The binder covers a face of its target where a helix lies beside several β-strands, with loops around the edges. This surface mixes hydrophobic side chains with charged ones, most of them positive. The target is the protein component of ribonuclease P from Candidatus Wildermuthbacteria, or possibly one domain of it, and the binder is a nanobody of 120 residues. All structures and binding outcomes described here are computed, not measured.

Target sequence: MLPKAYRLSRETDFRAVLKEHKGFREDGLFLKAKKKSGHSLRFGIVVGKNVSLRATKRNRFRRVVSEALQKKLLEIKEGYDAVLIALPKAELKSLAEAEAVLEKLLRKASLLKHNP

Starting binder sequence: EVQLVESGGGLVQPGGSLRLSCTTSTSIFIFLAFGWYRQAPGKQRELVASITANGDTNYADSMKGRFTISRDNARNTVFLEMNNLTTEDTAVYYCNAEFRINRGRKLTYWGQGTQVTVSS

Modelled complex:
Amino acid sequence: MLPKAYRLSRETDFRAVLKEHKGFREDGLFLKAKKKSGHSLRFGIVVGKNVSLRATKRNRFRRVVSEALQKKLLEIKEGYDAVLIALPKAELKSLAEAEAVLEKLLRKASLLKHNP
Amino acid sequence: EVQLVESGGGLVQPGGSLRLSCTTSTSIFIFLAFGWYRQAPGKQRELVASITANGDTNYADSMKGRFTISRDNARNTVFLEMNNLTTEDTAVYYCNAEFRINRGRKLTYWGQGTQVTVSS
Repeated sequence: MLPKAYRLSRETDFRAVLKEHKGFREDGLFLKAKKKSGHSLRFGIVVGKNVSLRATKRNRFRRVVSEALQKKLLEIKEGYDAVLIALPKAELKSLAEAEAVLEKLLRKASLLKHNP
Repeated sequence: EVQLVESGGGLVQPGGSLRLSCTTSTSIFIFLAFGWYRQAPGKQRELVASITANGDTNYADSMKGRFTISRDNARNTVFLEMNNLTTEDTAVYYCNAEFRINRGRKLTYWGQGTQVTVSS
């Protein structure tokens, strides 16, 4: 689970991020991000019934994505609010798969501090 | 705010047809569901039809067989095709989108509405 300081929580903050025109897609994940002043970095992770009708599968998906994201936090540019959305029928079978997808997605969005 | 803009309303004779469009300012595949609602003067807003991200549709009983909801992810547009219209269908038609954050929290978006008038 992400540390509290890295969690996006208020509905108004979600609305502001979703307003952004650009979104980035990689496999079963979609990302929208909003640049903010300051040095904060916050993520909302959204996994809905369009991924699975089973709560246990949705919770596992969310945990795997959250864990992969937590491992990347120091590599991500500060000053952003972002929302990660699981797309319909998304499937991430392992932490390693989630990390790979997330890295590609963050690179597409130009959110990594270091470009390889 | 994400914006929903309805179009395609107007005046039509009984028995006629109209196609309503709802265009969004962002990709529509991120929303759990879209719906068309209508509100006639002096009445409560009522569901007409809904469609999920997976393409599952639902219709109010009185609309079944006459109205068709569909979506075009590439155009960020949801449609309502209305056939065999009667004066009972006269109303403002609203597009609605739901983004569900989690089980207990959702964001709801409404368009401004488009008038449909069925009159001879």

Residues are numbered sequentially along each chain, without an antibody numbering scheme. Of the nanobody's three binding loops, CDR1 and CDR3 make most of the starting contacts. In CDR1, Thr26 hydrogen-bonds to target Lys32, Phe29 rests on target Phe30 and Leu87, and Ile30 meets target Phe30 and Ile85. In CDR3, Phe99, Ile101 and Leu107 lie against the helix and strands, while Arg105 reaches a target loop. Each mutant is compared with the parent sequence, meaning the best design up to that point.

Changing phenylalanine 29 to tyrosine, in the binder's CDR1, is predicted to disfavor binding. The phenylalanine lies against target Phe30 and Leu87, whereas the tyrosine rests on Pro88 instead. Binder Ser27 picks up a contact with Phe30, but binder Leu107 loses target Phe14. The added hydroxyl may suit the hydrophobic site poorly and displace the ring. The parent sequence is kept.

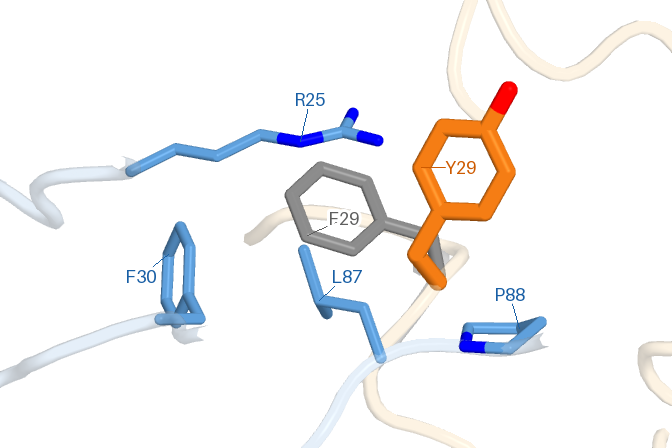
Binder phenylalanine 29 to tyrosine, with the old side chain in gray, the new one in orange, and target Arg25, Phe30, Leu87 and Pro88 in blue. Throughout, dashed lines are the polar contacts of just the one model drawn; only those that persist from model to model count as bonds in the text.

The model estimates that changing phenylalanine 99 to tyrosine, in CDR3, diminishes binding. Phe99 spans target Leu18 on the helix and Val46 and Ile85 on the strands. Tyrosine retains only Leu18, and the binder shifts, rearranging its CDR1 contacts. A hydroxyl is costly to bury without a hydrogen-bonding partner, which probably explains why these aliphatic residues favor the plain ring. Phe99 stays.

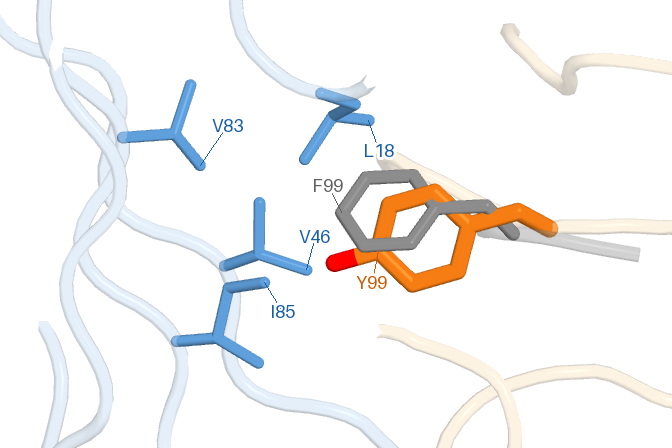
Binder phenylalanine 99 to tyrosine, shown with target Leu18, Val46, Val83 and Ile85.

Changing the same phenylalanine 99 to tryptophan is predicted to be highly detrimental. The model no longer places the binder reliably, so no new contacts can be described. A likely reason is that the larger indole ring does not fit the space among target Leu18, Val46 and Ile85. The change is discarded.

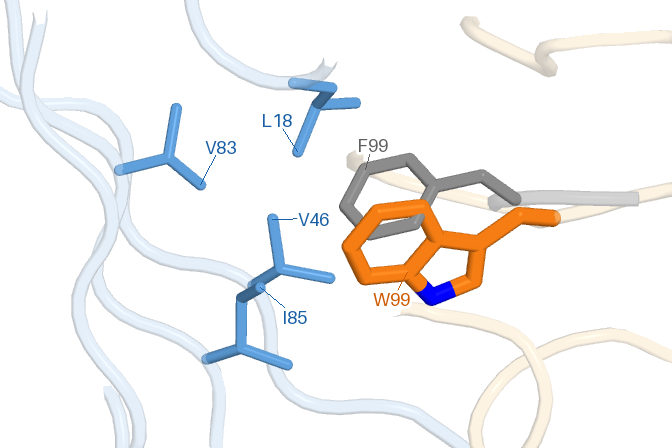
Binder phenylalanine 99 to tryptophan, shown with target Leu18, Val46, Val83 and Ile85.

For isoleucine 30 to tryptophan, in CDR1, the prediction is enhanced binding. The isoleucine touches target Phe30 and Ile85, yet the tryptophan makes no consistent contact of its own. Instead the binder shifts. Its Ser27 takes over from Thr26 in bonding to target Lys32, Ile28 replaces Val2 against target Leu18, and Phe31 replaces Phe29 against target Phe30. The same exchanges occur in the Tyr99 mutant, so they alone do not explain the gain. This mutant becomes the parent sequence.

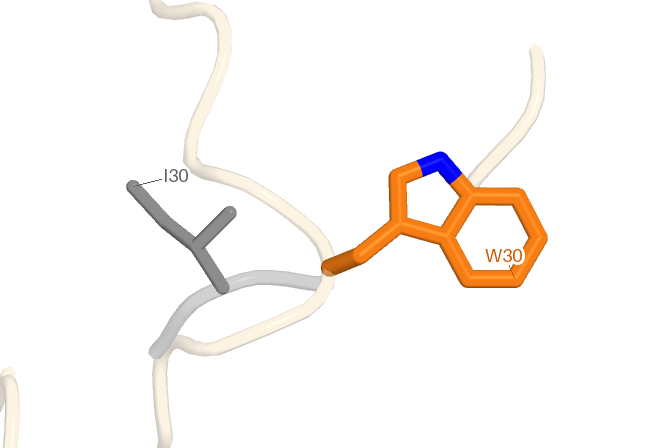
Binder isoleucine 30 to tryptophan, with the old binder laid onto the new pose and no target residue near enough to be drawn.

With leucine 107 changed to lysine, in CDR3, the modelled complex is likely much looser than with the parent sequence. Leu107 lies along the target helix against Glu11, Phe14 and Arg15, while the lysine mutant has no dependable pose. Although lysine could in principle pair with Glu11, the site appears to need the leucine's hydrophobic surface. The change is not kept.

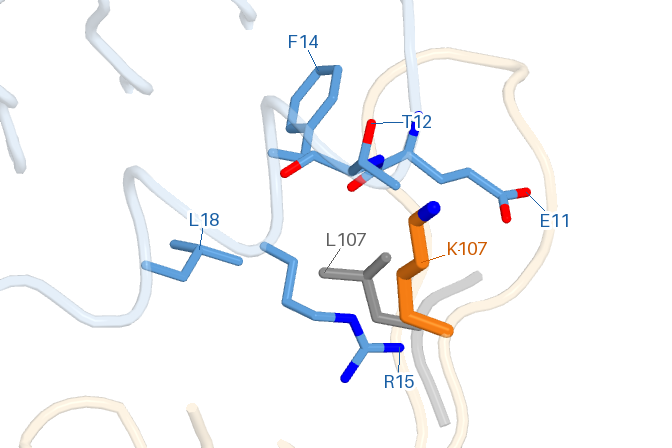
Binder leucine 107 to lysine, with the mutant laid onto the parent's pose beside target Glu11, Thr12, Phe14, Arg15 and Leu18.

The model output for leucine 107 to glutamate is severely impaired binding. Again the binder cannot be placed with confidence, even though target Arg15 offers an opposite charge. Since both signs of charge fare badly, the leucine's value probably lies in covering Phe14 and the nonpolar stems of its charged neighbors. Leu107 stays.

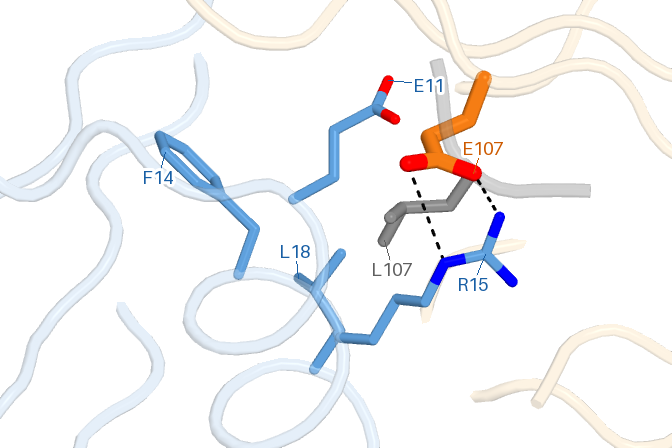
Binder leucine 107 to glutamate, shown with target Glu11, Phe14, Arg15 and Leu18.

Changing serine 27 to alanine, in CDR1, has a roughly neutral influence on predicted binding. The hydrogen bond to target Lys32 disappears, and the alanine only grazes target Phe30. Nearby, binder Ile28 and Trp30 settle against that ring, with Trp30 also reaching Ile85, while binder Phe31 leaves target Phe30 and Leu87. Either the hydrogen bond is worth little or the repacking offsets its loss. The parent sequence is unchanged.

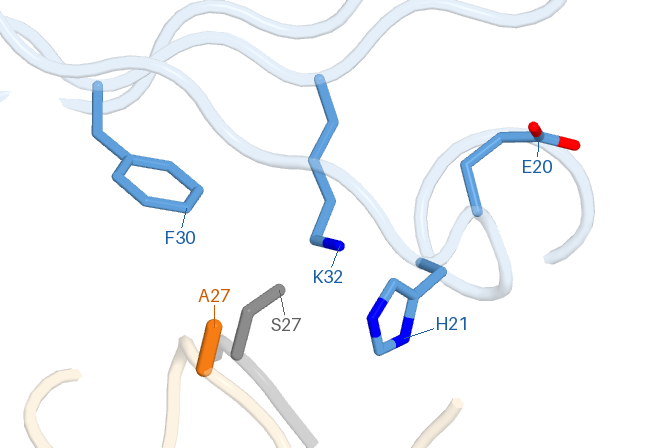
Binder serine 27 to alanine, shown with target Glu20, His21, Phe30 and Lys32.

By the model's estimate, changing arginine 105 to tyrosine, in CDR3, greatly diminishes binding. The arginine hydrogen-bonds to the backbone of target Ser9 and lies against Ser9 and Glu11. Tyrosine keeps the bond and the Glu11 contact, but gives up the close fit to Ser9 and carries no positive charge. The bond alone is evidently insufficient, and the change is rejected.

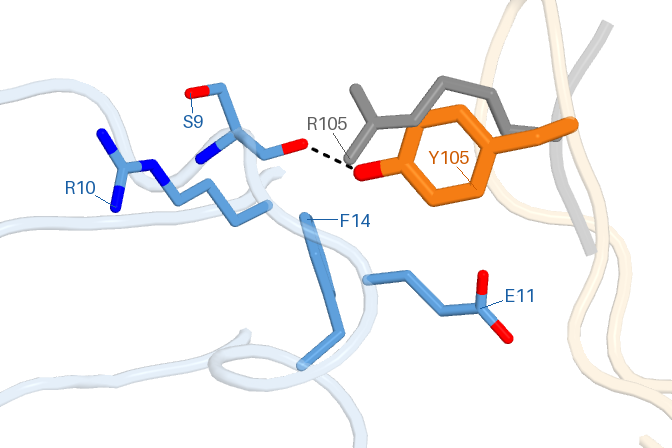
Binder arginine 105 to tyrosine, shown with target Ser9, Arg10, Glu11 and Phe14.

Changing arginine 105 to phenylalanine is also computed to be detrimental. The ring touches target Ser9, Glu11 and Phe14, but it cannot donate a hydrogen bond, and the added hydrophobic contact seems not to compensate. The contacts do not explain why tyrosine, which keeps the bond, fares worse still. Arg105 stays.

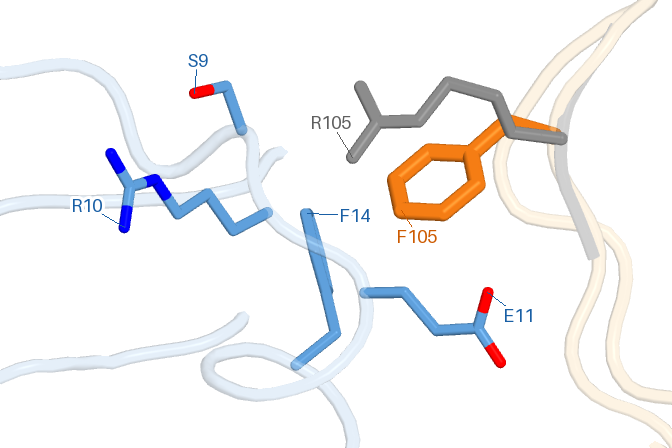
Binder arginine 105 to phenylalanine, shown with target Ser9, Arg10, Glu11 and Phe14.

For serine 27 to threonine, the prediction is essentially no effect on binding. Threonine has a hydroxyl too and preserves the hydrogen bond to target Lys32, while its extra methyl group adds no contact. Together with the alanine mutant, this suggests a position tolerant of small residues. The parent sequence retains serine.

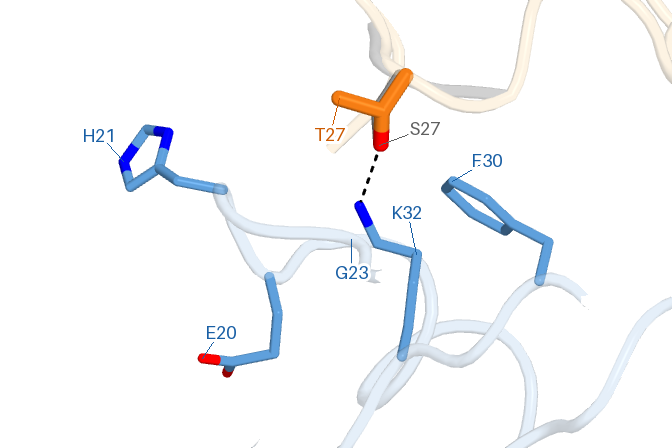
Binder serine 27 to threonine, shown with target Glu20, His21, Gly23, Phe30 and Lys32.

With threonine 108 changed to glutamate, in CDR3, the predicted complex is about as tight as with the parent sequence. Both residues merely brush target Arg15, and the glutamate forms no salt bridge. An opposite charge in the neighborhood seems to offer little unless the side chains properly meet. The change is not carried forward.

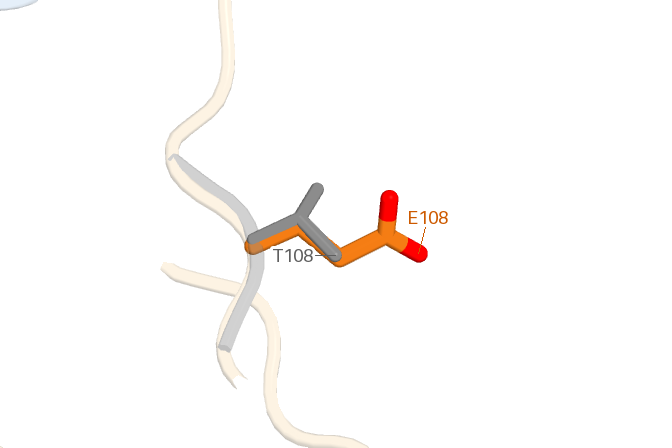
Binder threonine 108 to glutamate, with no target residue near enough to be drawn.

The model output for isoleucine 28 to aspartate, in CDR1, is impaired binding. The aspartate trades a hydrophobic contact with target Leu18 for a salt bridge with Lys32. Binder Ser27 loses its own bond to that lysine, and binder Arg105 loses its hold on target Ser9. New contacts appear, including a hydrogen bond from binder Asn54 to the backbone of target Asn50, but they apparently do not repay these losses. Ile28 stays.

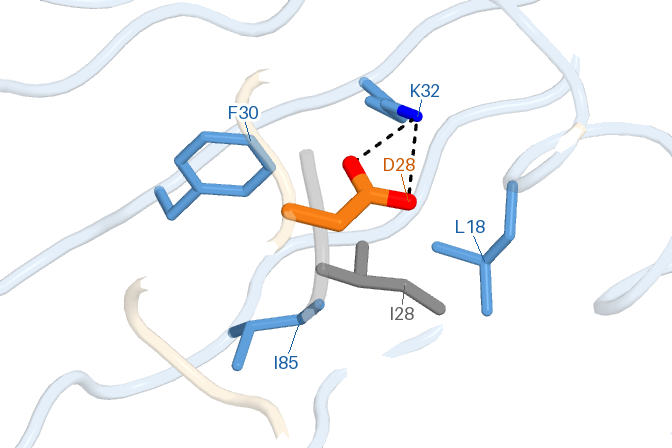
Binder isoleucine 28 to aspartate, shown with target Leu18, Phe30, Lys32 and Ile85.

Changing asparagine 54 to leucine, in CDR2, is predicted to favor binding. The asparagine touches only Asn50 in a target loop, whereas leucine also lies against Lys49, whose long hydrocarbon stem can partner a nonpolar side chain. In CDR1, Ile28 and Trp30 move onto target Phe30 as Phe31 leaves it, and Trp30 gains target Ile85. That repacking also occurs in the neutral Ala27 mutant, so the leucine's own contact is the likelier source of the gain. This mutant, carrying Trp30 and Leu54, becomes the parent sequence.

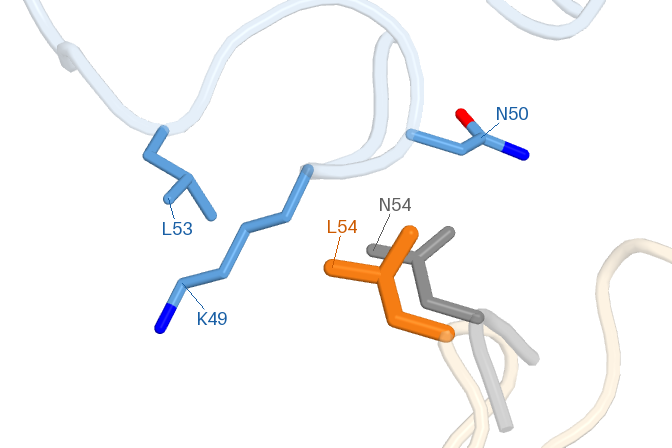
Binder asparagine 54 to leucine, shown with target Lys49, Asn50 and Leu53.

The model estimates that changing phenylalanine 99 to isoleucine sharply diminishes binding. Isoleucine loses target Val46 and Ile85 and hardly reaches Leu18. The CDR1 repacking also reverses, with Phe31 returning to target Phe30 in place of Ile28 and Trp30. Hydrophobicity is thus not enough: isoleucine seems too short for this site, just as tryptophan seems too large and tyrosine too polar. Phe99 is retained.

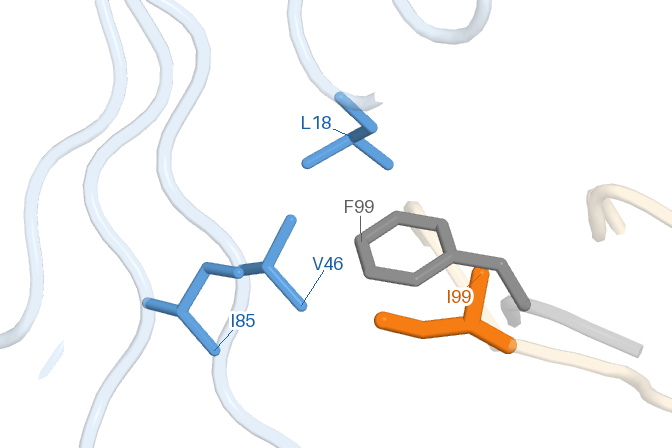
Binder phenylalanine 99 to isoleucine, shown with target Leu18, Val46 and Ile85.

Changing lysine 106 to threonine, in CDR3, is predicted to be strongly detrimental. Either residue makes only a glancing contact with target Glu11, so the local contacts do not account for the loss. Elsewhere, binder Glu1 loses a backbone hydrogen bond with target Lys19, and Ile28 and Trp30 leave target Phe30. The lysine may help through long-range attraction to Glu11 or by supporting the loop's shape. It is kept.

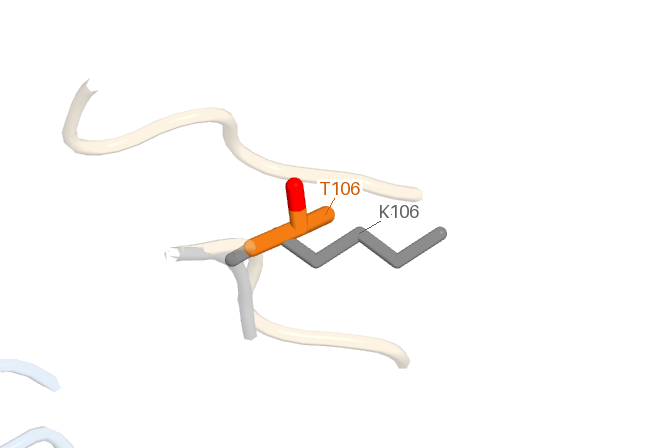
Binder lysine 106 to threonine, with no target residue near enough to be drawn.

For arginine 100 to histidine, also in CDR3, the prediction is reduced binding. Both side chains only skim target Val46. Binder Phe31 again displaces Ile28 and Trp30 from target Phe30, and Trp30 loses Ile85. The effect may therefore be indirect, passed between neighboring loops, though the contacts leave the cause uncertain. Arg100 stays.

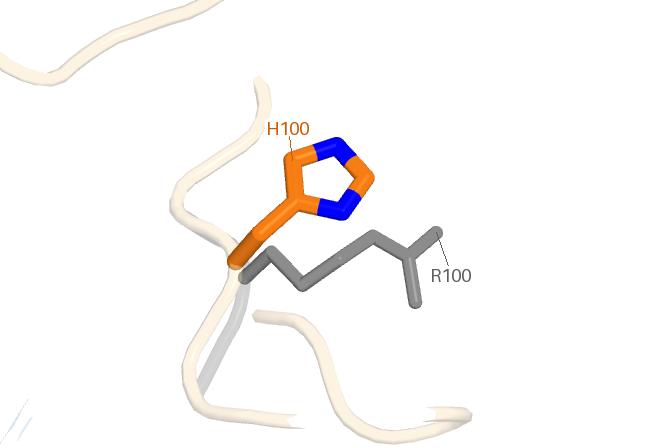
Binder arginine 100 to histidine, with no target residue near enough to be drawn.

With arginine 105 changed to lysine, the modelled complex is likely looser than with the parent sequence. Lysine preserves the positive charge, the bond to the backbone of target Ser9 and the contact with Glu11, but no longer lies against Ser9. Binder Ile28 also loses target Phe30, and Trp30 loses Ile85. All the replacements tried here suggest that arginine's combination of reach, hydrogen bonding and a flat charged tip matters more than any one feature. The change is discarded.

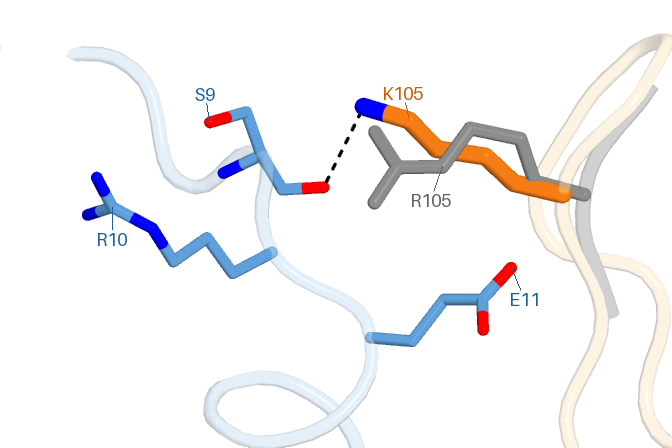
Binder arginine 105 to lysine, shown with target Ser9, Arg10 and Glu11.

The best design overall carries two changes, isoleucine 30 to tryptophan and asparagine 54 to leucine. It is predicted to bind far better than the starting design, and its interface is modelled with confidence.

Final binder sequence: EVQLVESGGGLVQPGGSLRLSCTTSTSIFWFLAFGWYRQAPGKQRELVASITALGDTNYADSMKGRFTISRDNARNTVFLEMNNLTTEDTAVYYCNAEFRINRGRKLTYWGQGTQVTVSS

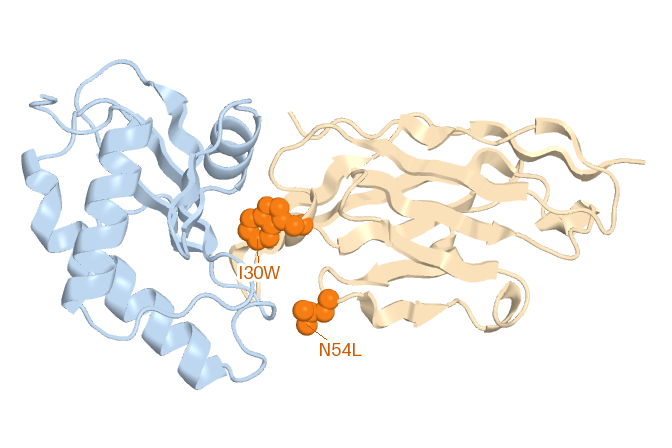
The whole final complex, with the target in pale blue, the binder in pale orange, and the side chains that differ from the start as orange spheres.

On this target, the predictions favor a hydrophobic center with closely fitting side chains. Binder position 99 needs phenylalanine to span target Leu18, Val46 and Ile85, and position 107 favors leucine against Glu11, Phe14 and Arg15, with Ile101 also covering Phe14. CDR1 extends this surface: in the final model, Ile28 meets target Leu18 and Phe30, Trp30 covers Phe30, Ile85, Leu87 and Pro88, and Phe31 lies against Val46, Gly48 and Ile85. At the edges, the predictions favor leucine at binder position 54, beside target Lys49 and Asn50, and arginine at 105, beside Ser9 and Glu11.

Binder positions 27 and 108 tolerate the changes tried, whereas Arg100 and Lys106 appear worth keeping despite their faint contacts. The predictions argue against adding a hydroxyl to the rings at 29 and 99, resizing the side chain at 99, or placing a charge at 28 or 107, even when the target offers an opposite charge close by.